# Designing a nanobody against the thioesterase YigI

The target is YigI, a medium/long-chain acyl-CoA thioesterase, and the sequence used may represent just one domain of it.

Target sequence: MSDFPIDNPFLESLGVRLTQWRDGYAELLMPIDASKLNRQGVLQGGAIATLLDAAAGYAGIFAASGAPARHAFTLSLTTNYLDKGLGESVTAKGFLERAGRSIFFSRGEAWVDGKLLIASAQGTFKYSRTT

The binder is a nanobody, with binding loops called CDR1, CDR2 and CDR3. Residues are numbered sequentially along each chain, not by an antibody scheme.

Starting design: QVQLQESGGGLVQPGGSLRLSCAASGSIFRIYMQGWYRQTPGNQRELVATIHLGGDTRYADSLKGRFTISRENAENTVYLQMNSLKPEDTAIYYCKYLIFDRSGKLNKYWGQGTQVTVSS

The site on the target is mostly loop. One side comprises Ile32, Asp33, Leu37, Gln40, Gly41 and the helical Ala34 and Ser35. The other runs from Asp83 to Glu88, with the strand residue Leu116 also part of the site. Every structure and binding outcome here is a computational prediction, not a measurement. All mutations are in the binder, each design being built on the best design so far and compared with it.

1. The first design has tryptophan in place of Leu106, a CDR3 residue that rests against the target's Glu88. The predicted effect is positive. Trp106 keeps that contact and adds a hydrogen bond to the backbone of the target's Ile32, while the binder's Tyr32 now packs against Gly87. The indole ring offers a hydrogen-bond donor that leucine's side chain lacks, which may explain the gain. This mutation is carried forward.

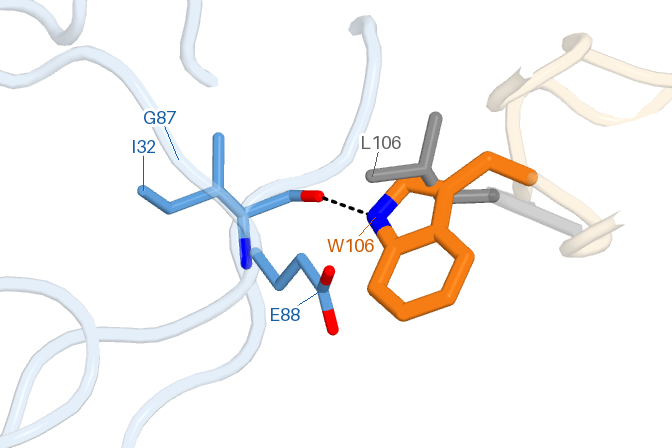
Tryptophan in place of Leu106 near the target's Ile32, Gly87 and Glu88, with the old side chain gray, the new one orange and target residues blue. Only one of the repeated predictions is pictured each time, with dashes for its possible hydrogen bonds; the discussion ignores those that don't recur across predictions.

2. Next come proline in place of His52, glutamate in place of Gly54 and tyrosine in place of Leu98. On the target, His52 packs against Leu86, Gly54 only grazes Gln40, and Leu98 lies against Glu88. The combination is predicted to diminish binding greatly, and no reliable bound arrangement emerges. Proline could distort CDR2, or tyrosine could crowd Glu88, but the three changes cannot be separated.

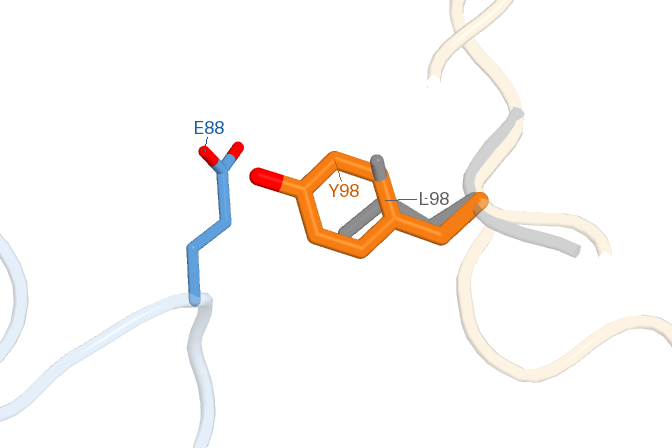
Tyrosine in place of Leu98 beside the target's Glu88, overlaid on the earlier design's pose.

3. This design puts isoleucine in place of Tyr32, threonine in place of Asp56 and lysine in place of Leu98. In CDR1, Tyr32 touches the target's Leu37 and Gly87 and hydrogen-bonds to the Gly87 backbone. Asp56 contacts the target's Lys84 and Leu86, forming a salt bridge with the lysine, and Leu98 meets Glu88. The predicted effect is strongly negative, with the nanobody's placement uncertain. Losing a hydrogen bond and a charge pair probably outweighs any attraction between the new lysine and Glu88.

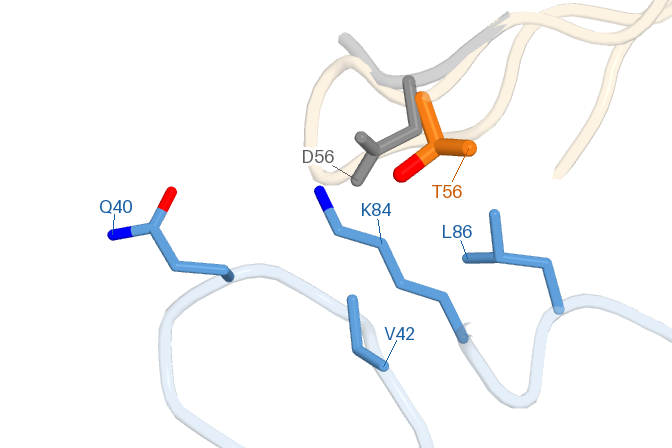
Threonine in place of Asp56, overlaid on the earlier design's pose, with the target's Gln40, Val42, Lys84 and Leu86.

4. Here we have tryptophan in place of His52, lysine in place of Gly104 and leucine in place of Trp106. His52 touches the target's Leu86, Gly104 makes a backbone-to-backbone hydrogen bond with Ala34, and Trp106 contacts Ile32 and Glu88. Together the mutations are predicted to boost binding. Trp52 covers both Leu86 and Gly87, and Lys104 keeps the backbone bond while packing against Ala34 and Ser35. The restored Leu106 touches only Glu88, and the binder's Tyr32 no longer packs against Gly87. The wider coverage at positions 52 and 104 plausibly outweighs these losses. This becomes the best design so far.

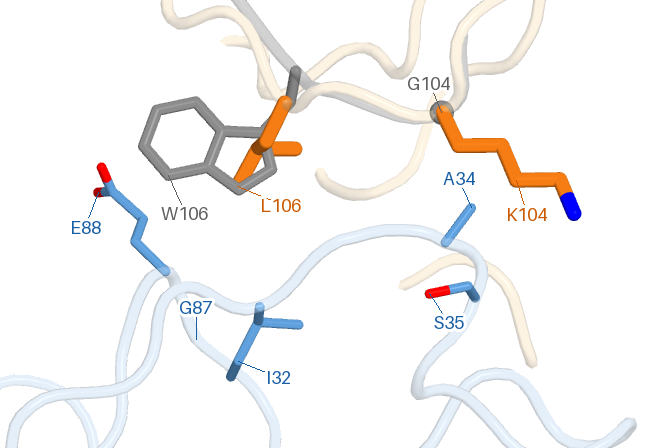
Lysine in place of Gly104 and leucine in place of Trp106, with the target's Ile32, Ala34, Ser35, Gly87 and Glu88.

5. Glutamate in place of Trp52 and of Arg58 accompanies methionine in place of Leu106. The old residues respectively cover the target's Leu86 and Gly87, form a salt bridge with Asp83, and touch Glu88. Predicted binding drops sharply, leaving no dependable model of the complex. A likely cause is the pair of new negative charges, one replacing a broad packing surface and the other facing an acidic partner.

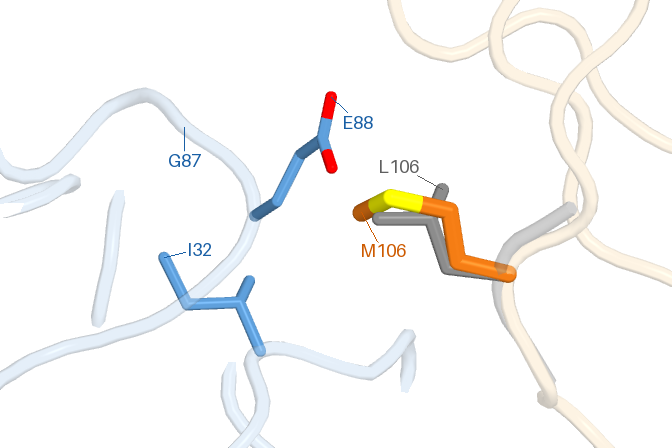
Methionine in place of Leu106, with the target's Ile32, Gly87 and Glu88.

6. The only mutation here is methionine in place of Tyr32, which packs against the target's Leu37 and hydrogen-bonds to the Gly87 backbone. It is predicted to diminish binding severely, and the nanobody finds no convincing position. This time the loss belongs to one residue. Methionine is hydrophobic but has neither ring nor hydroxyl, so tyrosine's shape, its hydrogen bond or both appear to matter.

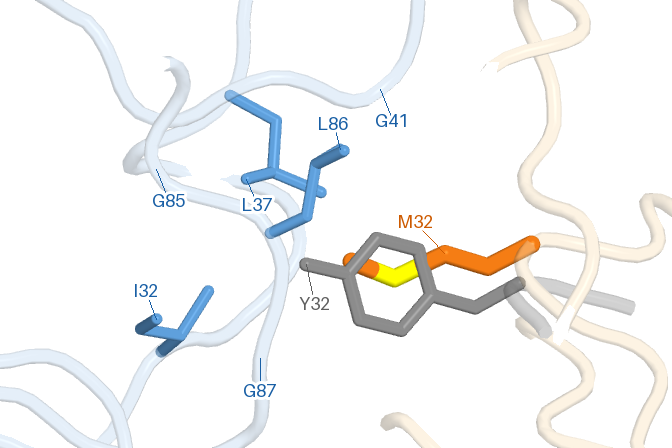
Methionine in place of Tyr32, with the target's Ile32, Leu37, Gly41, Gly85, Leu86 and Gly87.

7. This design has histidine in place of Tyr32, serine in place of Gly54 and glutamine in place of Asp56. Tyr32 links the target's Leu37 and Gly87, Gly54 brushes Gln40, and Asp56 pairs with Lys84 and touches Leu86. The predicted effect is strongly negative, with no trustworthy pose. Histidine's shorter reach may not reproduce tyrosine's hydrogen bond, and neutral glutamine cannot form a salt bridge. Either could contribute.

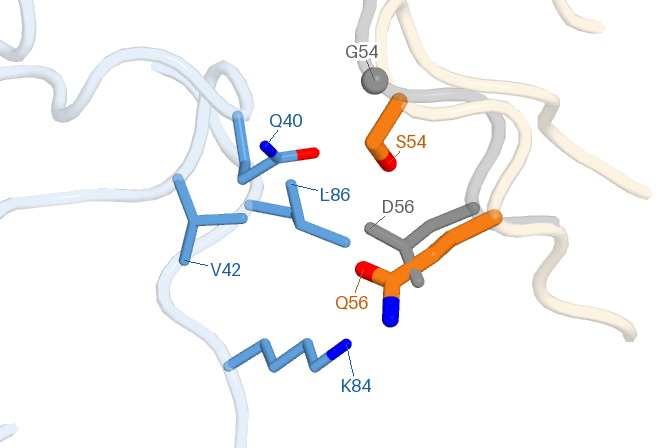
Glutamine in place of Asp56 and serine in place of Gly54, with the target's Gln40, Val42, Lys84 and Leu86.

8. Now come leucine in place of Ile31, serine in place of Leu53 and valine in place of Asn107. Leu53 just skims the target's Gly41, and the other two have no lasting contact with the target. The predicted effect is positive. The new residues touch no more than the old ones, although the binder's Arg58 now packs against Leu86. Their contacts do not explain the gain, which may come from subtle changes in loop shape. All three are carried forward.

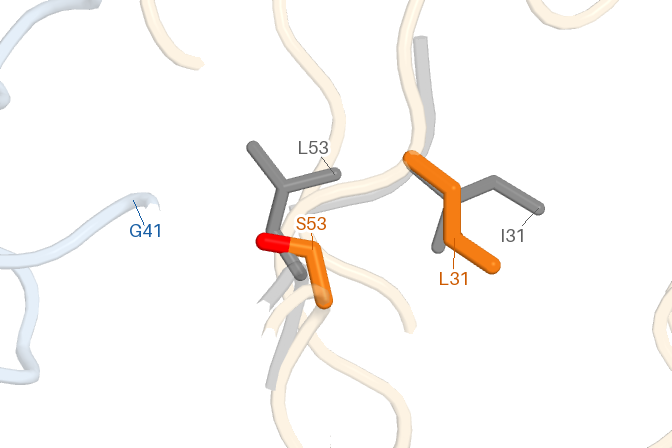
Serine in place of Leu53 and leucine in place of Ile31, with the target's Gly41.

9. Isoleucine in place of Tyr32 is combined with tyrosine in place of Phe100 and alanine in place of Leu106. Tyr32 contacts the target's Leu37 and Gly87, Phe100 lies across Asp33, Ala34 and Leu37, and Leu106 meets Glu88. These changes are predicted to diminish binding greatly, and the docking becomes uncertain. Given design 6, losing Tyr32 may be enough, so we learn little about the other two positions.

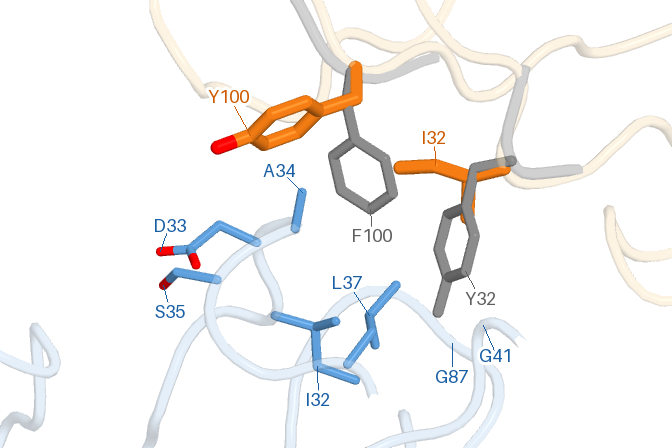
Isoleucine in place of Tyr32 and tyrosine in place of Phe100, overlaid on the earlier design's pose, with the target's Ile32, Asp33, Ala34, Ser35, Leu37, Gly41 and Gly87.

10. This design has histidine in place of Trp52, proline in place of Ser53 and glycine in place of Lys104. Trp52 covers the target's Leu86 and Gly87, Ser53 grazes Gly41, and Lys104 contacts Ala34 and Ser35. The predicted effect is negative. His52 touches Leu86 and Gly41 and hydrogen-bonds to the Gly41 backbone, but leaves Gly87. Pro53 makes no steady contact, and Gly104 keeps only the backbone bond to Ala34. Elsewhere in the binder, Tyr32 gains packing against Gly87 and Met33 against Leu86, while Arg58 loses Leu86. The new contacts apparently cannot compensate for two smaller side chains, though proline may also contribute.

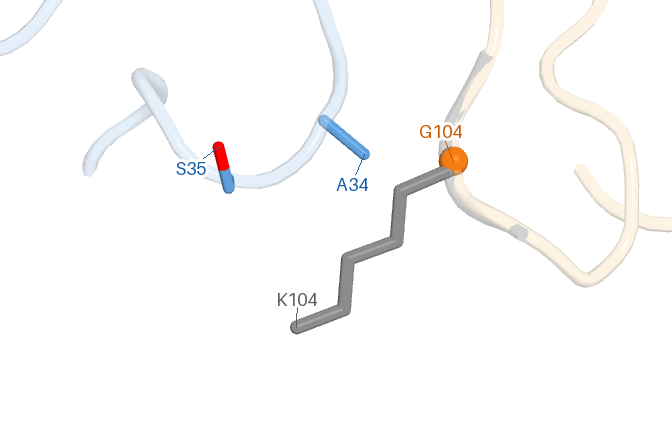
Glycine in place of Lys104, with the target's Ala34 and Ser35.

11. Here the mutations are leucine in place of Trp52, histidine in place of Phe100 and methionine in place of Lys104. The old residues respectively cover the target's Leu86 and Gly87, the patch of Asp33, Ala34 and Leu37, and Ala34 and Ser35. The predicted effect is strongly negative, and no clear binding mode remains. Shrinking two aromatic side chains, and making one more polar, may weaken packing on both sides of the site.

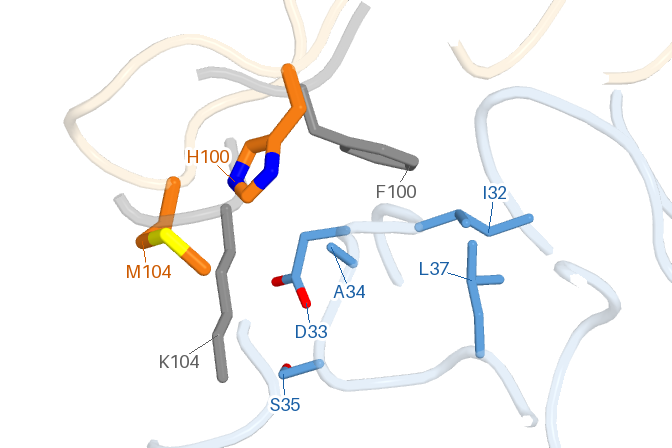
Methionine in place of Lys104 and histidine in place of Phe100, overlaid on the earlier design's pose, with the target's Ile32, Asp33, Ala34, Ser35 and Leu37.

12. Asparagine goes in place of Leu98, which rests against the target's Glu88. This single mutation is predicted to diminish binding. Asn98 trades the packing for a hydrogen bond to Glu88, and the binder's Lys108 now packs against that glutamate. Polar groups must give up bonds to water to pair with each other, so the new bond may be worth less than leucine's nonpolar contact.

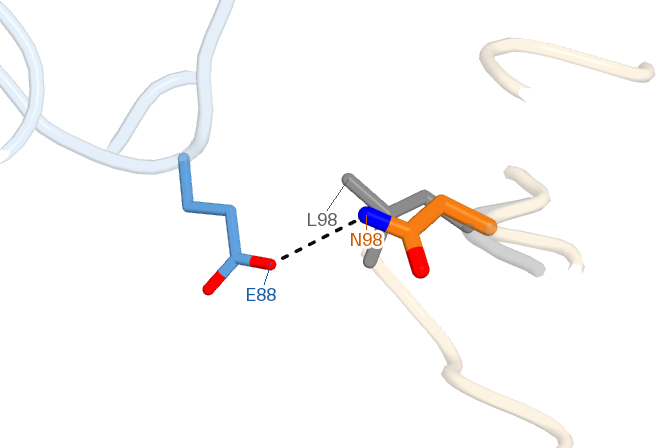
Asparagine in place of Leu98, beside the target's Glu88.

13. This design has leucine in place of Trp52, tyrosine in place of Phe100 and threonine in place of Lys108. Trp52 covers the target's Leu86 and Gly87, Phe100 packs against Asp33, Ala34 and Leu37, and Lys108 forms a salt bridge with Glu88. Predicted binding falls steeply, without a credible pose. Reduced packing, an added hydroxyl and a lost charge pair are all possible causes.

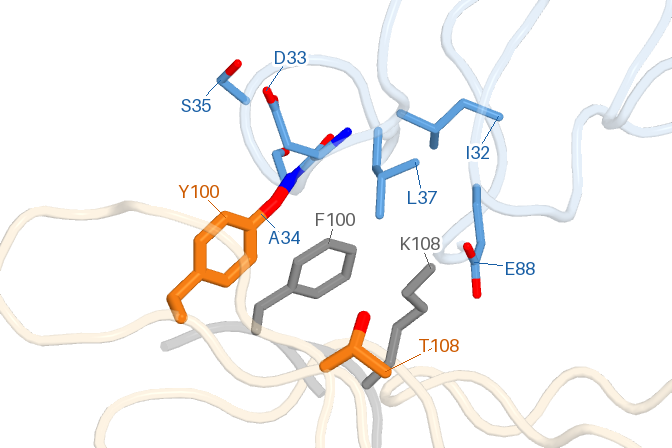
Tyrosine in place of Phe100 and threonine in place of Lys108, with the target's Ile32, Asp33, Ala34, Ser35, Leu37 and Glu88.

14. Histidine in place of Trp52 and glycine in place of Lys104 return, now with asparagine in place of Gly54. Trp52 contacts the target's Leu86 and Gly87, Lys104 contacts Ala34 and Ser35, and Gly54 brushes Gln40. The predicted effect is negative. His52 and Gly104 behave as in design 10, and Asn54 hydrogen-bonds to the Gln40 backbone. The binder's Lys108 gains packing against Glu88, while Asp56 loses Leu86. The shared decline suggests that Trp52, Lys104 or both are worth more than the added hydrogen bonds.

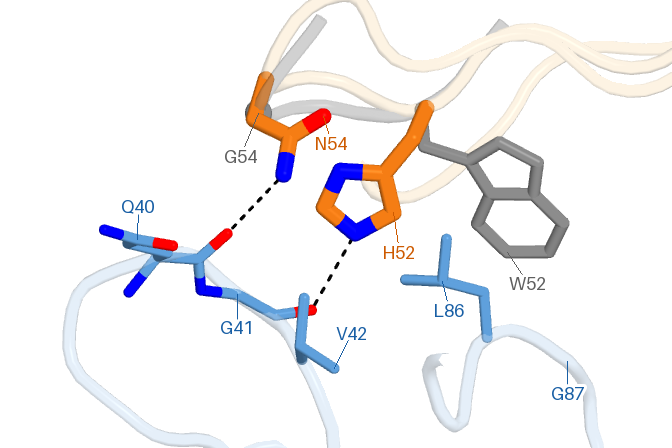
Histidine in place of Trp52 and asparagine in place of Gly54, with the target's Gln40, Gly41, Val42, Leu86 and Gly87.

15. This design puts histidine in place of Ser53, leucine in place of Asp56 and methionine in place of Lys108. Ser53 skims the target's Gly41, Asp56 pairs with Lys84 and touches Leu86, and Lys108 pairs with Glu88. The mutations are predicted to diminish binding greatly. His53 has no stable contact, Leu56 keeps only Leu86, and Met108 scarcely reaches Glu88. Losing both salt bridges is the likeliest explanation.

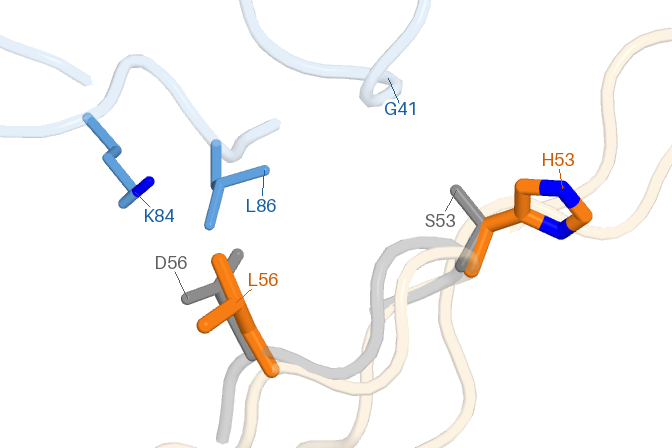
Leucine in place of Asp56 and histidine in place of Ser53, with the target's Gly41, Lys84 and Leu86.

The best overall is design 8, which has a confidently modelled interface and is predicted to bind far better than the starting design. It differs from the start by carrying Leu31, Trp52, Ser53, Lys104 and Val107.

Final design: QVQLQESGGGLVQPGGSLRLSCAASGSIFRLYMQGWYRQTPGNQRELVATIWSGGDTRYADSLKGRFTISRENAENTVYLQMNSLKPEDTAIYYCKYLIFDRSKKLVKYWGQGTQVTVSS

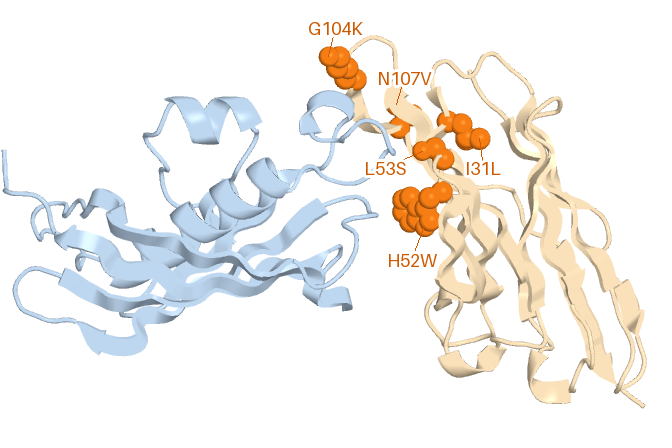
The final complex, with the target pale blue, the binder pale orange and side chains that differ from the start as orange spheres.

The predictions favor a binder that spans both sides of the site with aromatic residues. Tyr32 has the clearest support, packing against the target's Leu37 and bonding to the Gly87 backbone. Phe100 covers Asp33, Ala34 and Leu37, although it is never changed alone. Trp52 over Leu86 and Gly87 and the long Lys104 over Ala34 and Ser35 are favored as a pair.

The predictions also favor complementary charges: the binder's Asp56 against Lys84, Arg58 against Asp83, and Lys96 and Lys108 against Glu88. The evidence comes from combined mutations, and Lys96 is untested. Beside Glu88, position 98 does better with leucine than asparagine, and position 106 accommodates leucine or tryptophan. The changes to avoid are replacing Tyr32, removing or reversing the paired charges, and giving up broad packing for an extra hydrogen bond.